Student: An aspartate on a helix of this Serratia membrane lipoprotein sits right against the nanobody's CDR2. Here is the target: MRKIILAIVATAIFSGCTTGQLENQKPIFSSHSNKSPEKYTKCLAPKWQDINSTASVIETENGFRITTQGLGALSMATIEPDGAGGSNVNVYAVSRGFNNLWERDAKGCL

And the starting nanobody: QVQLQESGGGLVQPGGSLRLSCAASGTPVSANIMGWYRQAPGKERELVASIYRSGRTNYAESVEGRFTISRDNVKNTLYLQMNSLKPEDTAMYYCRDEVLGSWGQGTQVTVSS

This is the structural model for those sequences.
């Protein structure tokens, strides 16, 4: 009952995840922006770098990714074209934390 | 590996001041956003102040103008200067590395006449 379900959820957020494993989890934030993927990424990347020095941007076939690293992947944003000049934004993180650092900046760049 | 140790708490009268310190080892205090939190009896732990890598700061409304977060990168220490203390500031105060999720053991601040 309670013990089994809660234990599975706890282990799913265990540290040491790869960016691929993070992407397979539910995003902690999903939204749309009217900014192009380049414009959105230029807003978010410096803000995440102010949180953690490992923040880096990777251009992909489908847009952009921003990742941060610690004992493994800590957070990742995917910023992909919506087909109409804007962006679909997804944020993943090992932990939301007490003040929602990763998603707070992502929301601020919409 | 990352260790945080708070100090500087104590008993103080309303209107008084205290400076809390958080000595860090295993990581520089400038590597990640750092925060001070507090937890009053029967309440949830709440964010009091944050300092970003750039030195940009953020404060809870209840303490803005009275509290100042700072750091000394040479001593590898985070500070919280608390002025104009009120009884509602009574709590256990914790420092935190917001990225790594590390906490200190806490230091008690009691504001009472």
């Amino acid at each position: 009952m309670r013990k089994i379900i809660l234990a599975i959820v706890a282990t799913a957020i265990f540290s040491g995840c790869t960016t691929g494993q993070l992407e397979n989890q539910k995003p902690i934030f999903s939204s749309h922006s009217n900014k192009s993927p380049e414009k959105y990424t230029k807003c978010l990347a410096p803000k995440w770098q102010d949180i953690n020095s490992t923040a880096s941007v990777i251009e992909t076939e489908n847009g952009f990714r921003i990742t941060t690293q610690g004992l493994g992947a800590l957070s990742m944003a995917t910023i992909e074209p919506d087909g109409a000049g804007g962006s679909n934004v997804n944020v993943y993180a090992v932990s939301r934390g007490f003040n929602n650092l990763w998603e707070r900046d992502a929301k601020g760049c919409l | 590996q990352v260790q945080l140790q708070e100090s500087g708490g104590g008993l103080v009268q309303p209107g008084g001041s205290l400076r809390l310190s958080c000595a860090a080892s295993g990581t520089p205090v400038s590597a990640n956003i750092m925060g001070w939190y507090r937890q009053a009896p029967g309440k949830e732990r709440e964010l009091v102040a944050s300092i970003y890598r750039s030195g940009r700061t953020n404060y809870a409304e209840s303490v803005e103008g009275r509290f100042t977060i700072s750091r000394d990168n040479v001593k590898n220490t985070l500070y919280l200067q608390m002025n104009s203390l009120k009884p509602e500031d009574t709590a256990m105060y914790y420092c935190r590395d917001e990225v790594l999720g590390s906490w200190g053991q806490g230091t008690q601040v009691t504001v009472s006449s």

What holds them together?

Tutor: All structures and binding changes here are computed, not measured, and numbering runs sequentially along each chain. That aspartate is target D50. Beside it, target I51 and N52 meet CDR1 and CDR3, while target F98, in a loop, meets binder framework residues Y37 and W103.

Student: How would the binder swap Y52L change the interaction?

Tutor: It is predicted to weaken it greatly. The CDR2 tyrosine rests against target D50 and I51, and with leucine no reliable placement emerges. Perhaps the broad ring is needed for the fit. We keep the starting sequence.

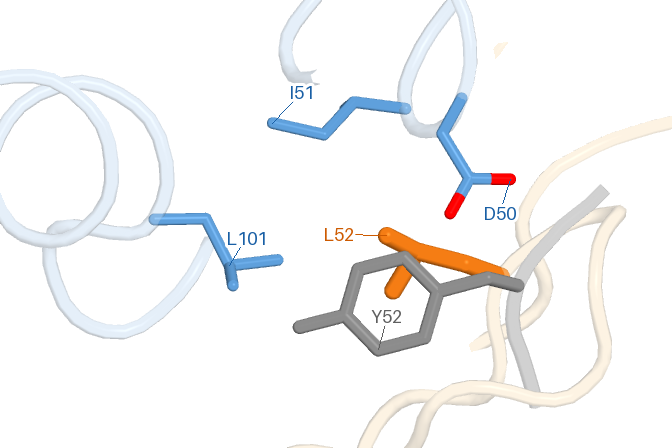
Y52L near target D50, I51 and L101, with the old side chain gray, the new one orange and target residues blue. These views use one predicted model apiece and draw its polar contacts as dashes; some don't hold up in repeat predictions, and the text doesn't count them.

Student: Would I33A loosen the binder's grip?

Tutor: No, its predicted grip tightens, so this becomes the working design. Alanine in CDR1 gives up target L101 but keeps both the backbone hydrogen bond and the packing with target I51. Binder Y52 now reaches target L101 and D105, suggesting that less bulk lets the surfaces settle together.

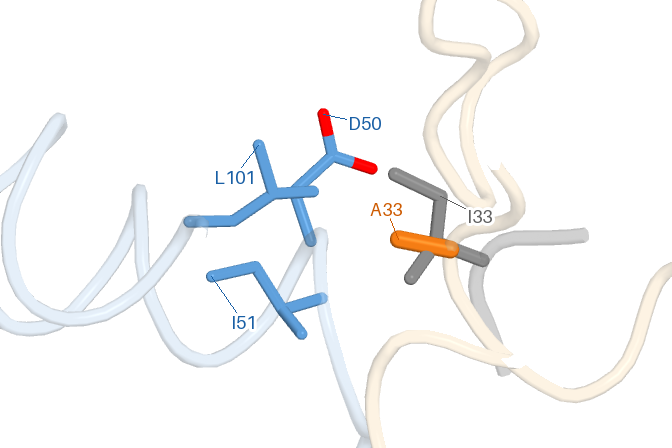
I33A beside target D50, I51 and L101.

Student: Should Y59N be avoided?

Tutor: Not necessarily; it is computed to be neutral. This CDR2 tyrosine has no lasting contact, and asparagine only grazes target R104. The working design stands.

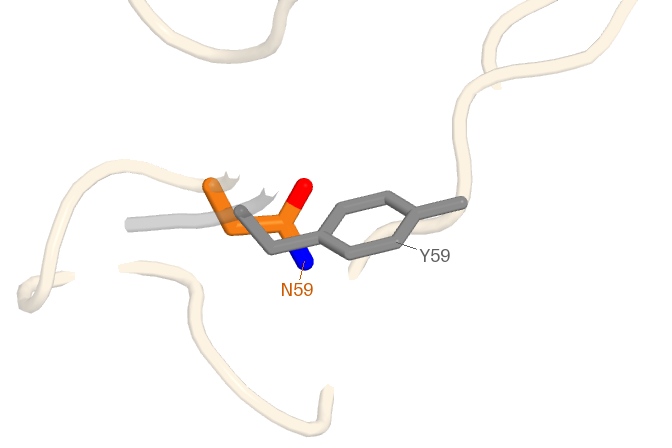
Y59N, with no target residue close enough to draw.

Student: Is complex formation favoured or disfavoured by N58D?

Tutor: Neither, in the model, so it isn't kept. The CDR2 asparagine lies against target R104, and aspartate makes that a salt bridge. But binder Y37 and Y52 lose hydrogen bonds and binder V99 leaves target W102, which may cancel the gain.

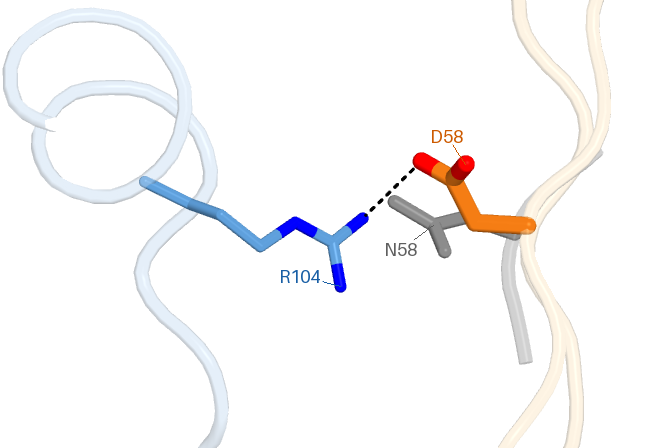
N58D beside target R104.

Student: What would N32L do to the interaction?

Tutor: It is expected to weaken it, so asparagine stays. Its amide hydrogen-bonds from CDR1 to target N52, which leucine cannot do. The neighbouring backbone bond between binder A33 and target I51 also goes, so the asparagine may hold this stretch in register.

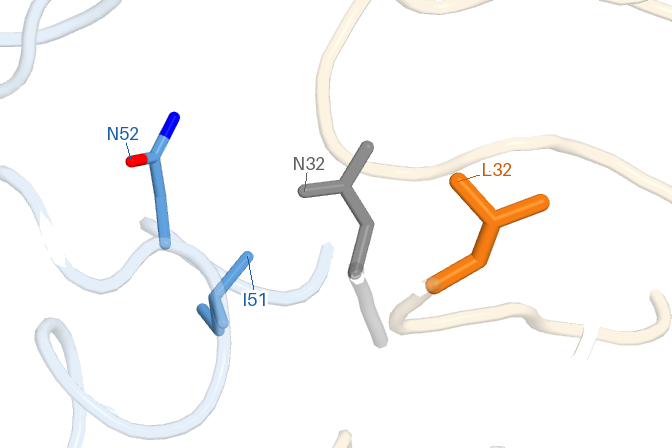
N32L near target I51 and N52.

Student: Would the R53A variant lose its hold?

Tutor: No, the modelled hold tightens, and R53A joins I33A in the working design. The CDR2 arginine hydrogen-bonds to the target's Q49 backbone and spreads across D50 to S53. Alanine keeps only packing and a backbone bond with D50. Elsewhere, binder Y37 regains contact with target F98, and binder R96 bonds to that residue's backbone. Shedding the long side chain may let the binder sit better against that loop.

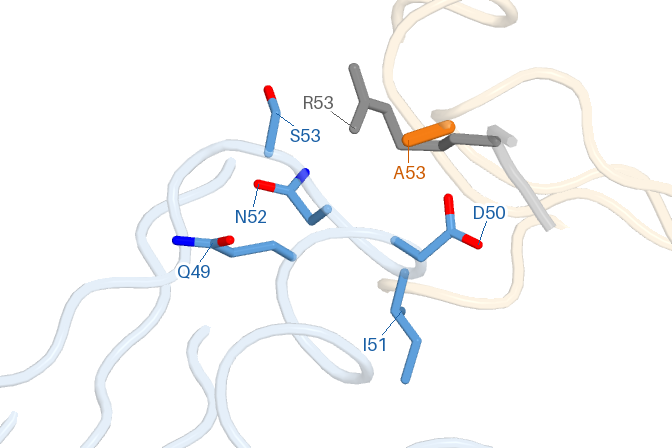
R53A beside target Q49, D50, I51, N52 and S53.

Student: Is R56Y a swap to avoid?

Tutor: Yes, predicted binding drops. This CDR2 arginine forms a salt bridge with target D50, whereas uncharged tyrosine merely brushes it. Losing the charge pair is the likely cost, and arginine stays.

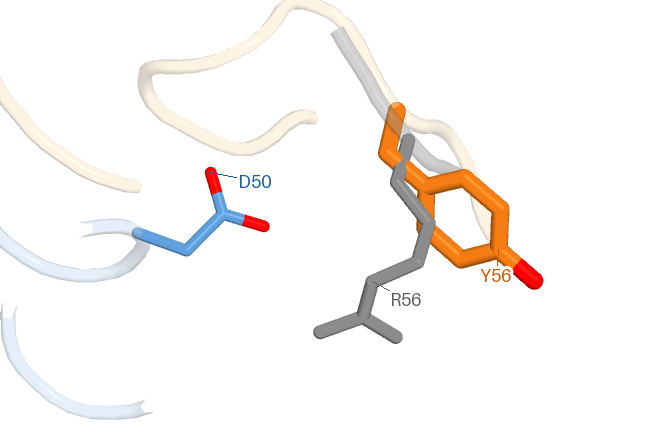
R56Y beside target D50.

Student: Does E98H favour or disfavour the complex?

Tutor: Neither; predicted formation is about the same. Glutamate and histidine at this CDR3 position both lean on target L101, so the charge seems to matter little. The working design keeps glutamate.

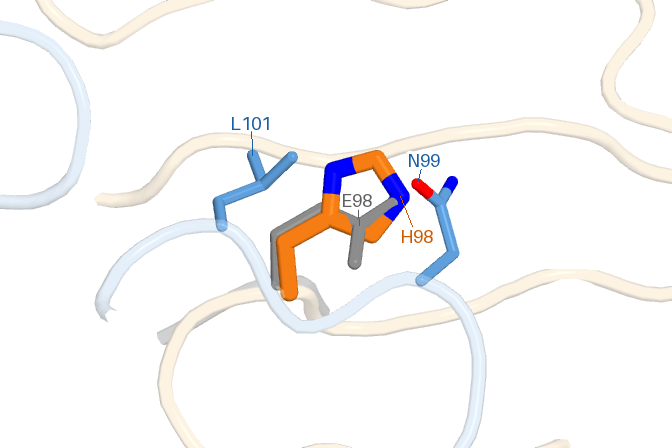
E98H near target N99 and L101.

Student: How would V99I alter the interaction?

Tutor: The model has it weakening sharply, so valine stays. In CDR3, valine nestles against target I51, N52 and W102, with a backbone hydrogen bond to W102. Isoleucine reaches target L74 but loses N52 and that bond, while binder A53 and S54 each lose a contact with target D50. The extra carbon may wedge the partners apart.

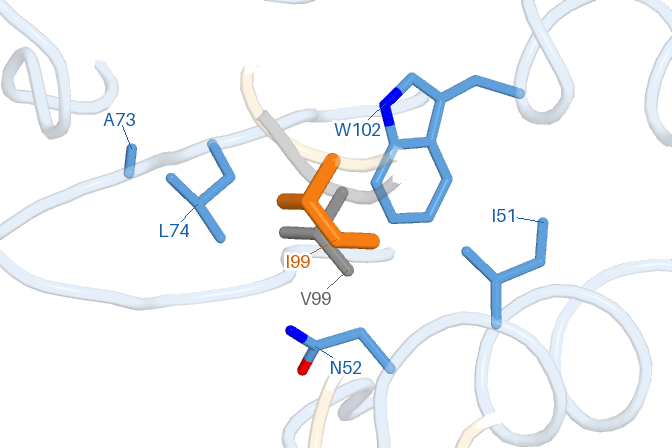
V99I among target I51, N52, A73, L74 and W102.

Student: With A33E, would the grip loosen?

Tutor: Yes, severely, by prediction, and it is dropped. Glutamate keeps the backbone bond to target I51 and gains a salt bridge with target R104. However, it loses alanine's packing against I51, and binder Y37 and R96 let go of target F98. A long, charged side chain seems to suit this partly hydrophobic spot poorly.

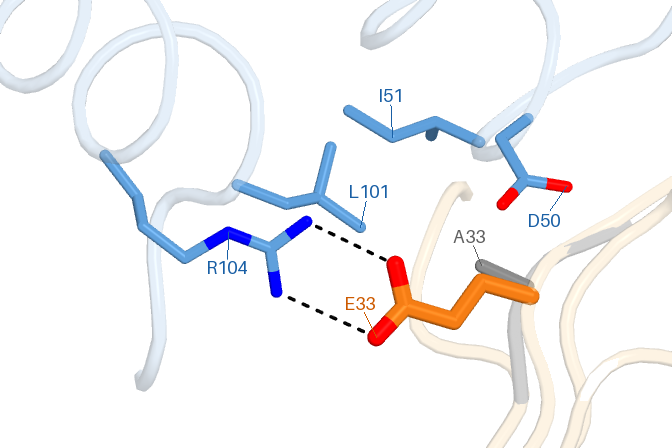
A33E near target D50, I51, L101 and R104.

Student: Should a designer steer clear of R96S?

Tutor: Yes, computed binding falls steeply. The CDR3 arginine hydrogen-bonds to the target backbone at F98 and N99. Serine touches F98 but makes neither bond, probably being too short, and the binder shifts position. The working design is unchanged.

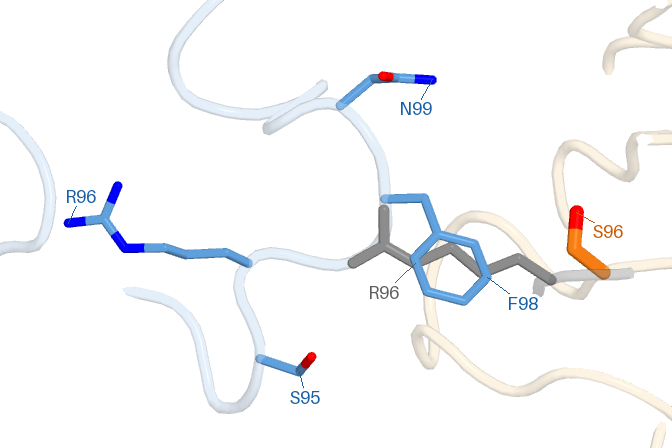
R96S near target S95, R96, F98 and N99.

Student: Is the complex favoured by G26P?

Tutor: It is strongly disfavoured in the prediction, so glycine stays. Neither residue makes lasting contact from this CDR1 position, yet the bonds from binder R96 to target F98 and binder V99 to target W102 disappear. Local contacts don't explain it; rigid proline may distort the loop.

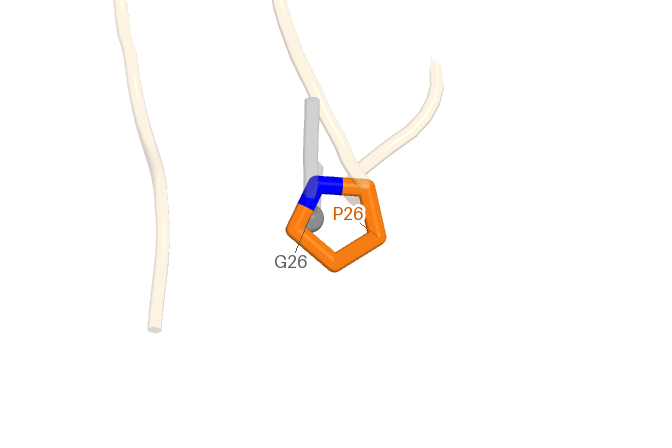
G26P, with the old binder laid onto the new pose and no target residue close enough to draw.

Student: How would A33H affect the interaction?

Tutor: It is predicted to weaken it drastically. Alanine fits against target I51, while histidine leaves the model unable to place the binder with confidence. Isoleucine, glutamate and histidine all trail alanine, which points to limited room. Alanine stays.

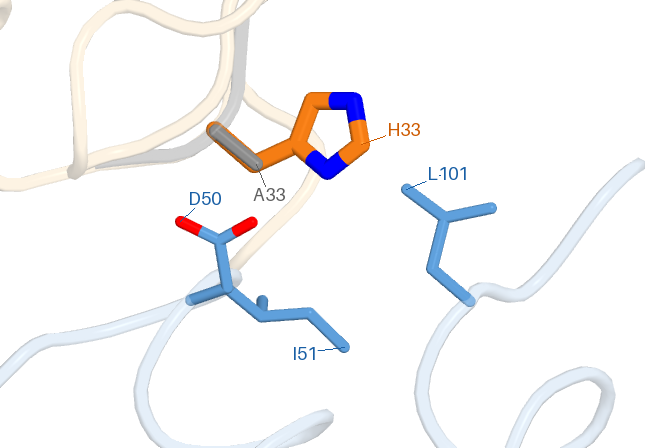
A33H near target D50, I51 and L101.

Student: Would the R56L variant lose grip?

Tutor: Yes, its expected grip loosens greatly, so it is set aside. Leucine trades the salt bridge for a glancing contact with target D50, and binder A53 and S54 lose contacts there too. As with tyrosine, the missing positive charge probably matters.

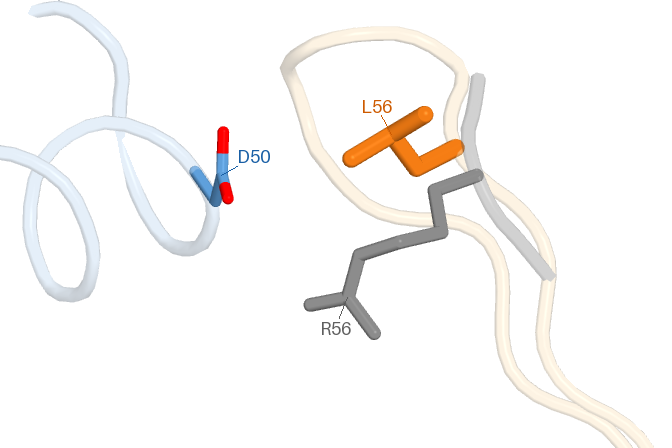
R56L beside target D50.

Student: Should R96H be avoided?

Tutor: No, it boosts predicted binding and enters the working design. Histidine loses arginine's bond to target N99, but keeps the one to the F98 backbone and also lies against F98. Binder E98 now bonds to the backbone of both target residues. Serine also touches F98, so histidine's advantage may lie in combining packing with the hydrogen bond.

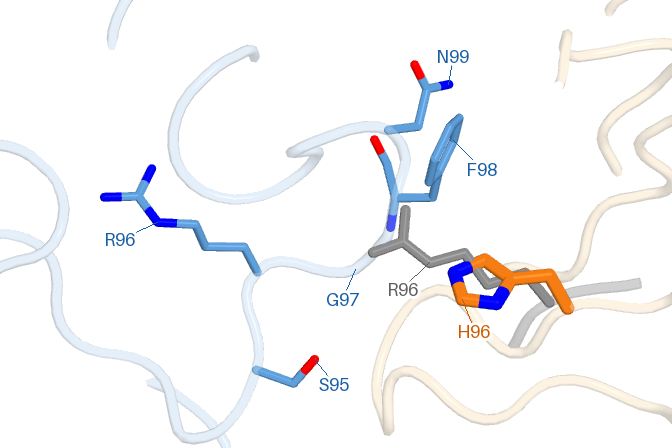
R96H near target S95, R96, G97, F98 and N99.

Student: Does Y52T favour complex formation?

Tutor: No, the model strongly disfavours it. Tyrosine now rests on target D50 and hydrogen-bonds to target R104. Threonine still touches D50 and adds a hydrogen bond there, but loses R104. Together with leucine's result, this suggests the long aromatic side chain matters, and we keep it.

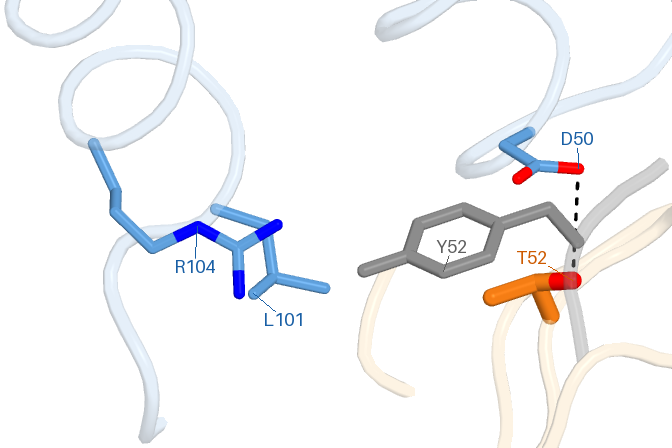
Y52T near target D50, L101 and R104.

Student: Which design is best overall?

Tutor: The one carrying I33A, R53A and R96H, predicted to bind far better than the start, with a confidently modelled interface: QVQLQESGGGLVQPGGSLRLSCAASGTPVSANAMGWYRQAPGKERELVASIYASGRTNYAESVEGRFTISRDNVKNTLYLQMNSLKPEDTAMYYCHDEVLGSWGQGTQVTVSS

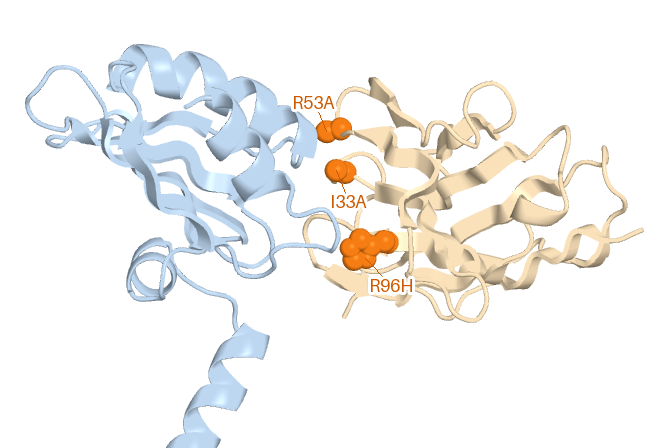
The whole final complex, target pale blue and binder pale orange, with side chains that differ from the start as orange spheres.

Student: So what does this target want from a binder?

Tutor: Around target D50, the predictions favour tyrosine at binder 52, hydrogen bonds from S54 and a positive arginine at 56. Small alanines at binder 33 and 53 suit the backbone pairing with target I51 and D50, and binder N32 supplies an amide for target N52. Binder 99 prefers valine against target I51 and W102. At target F98, histidine at binder 96 offers a ring and a hydrogen bond, alongside Y37 and W103.

Binder 58, 59 and 98 tolerate the swaps tried. The predictions argue against extra bulk at 33 or 99, leucine at 32, smaller side chains at 52, uncharged ones at 56, serine at 96 and proline at 26. Nor do they reward a new salt bridge to target R104 when it costs contacts elsewhere.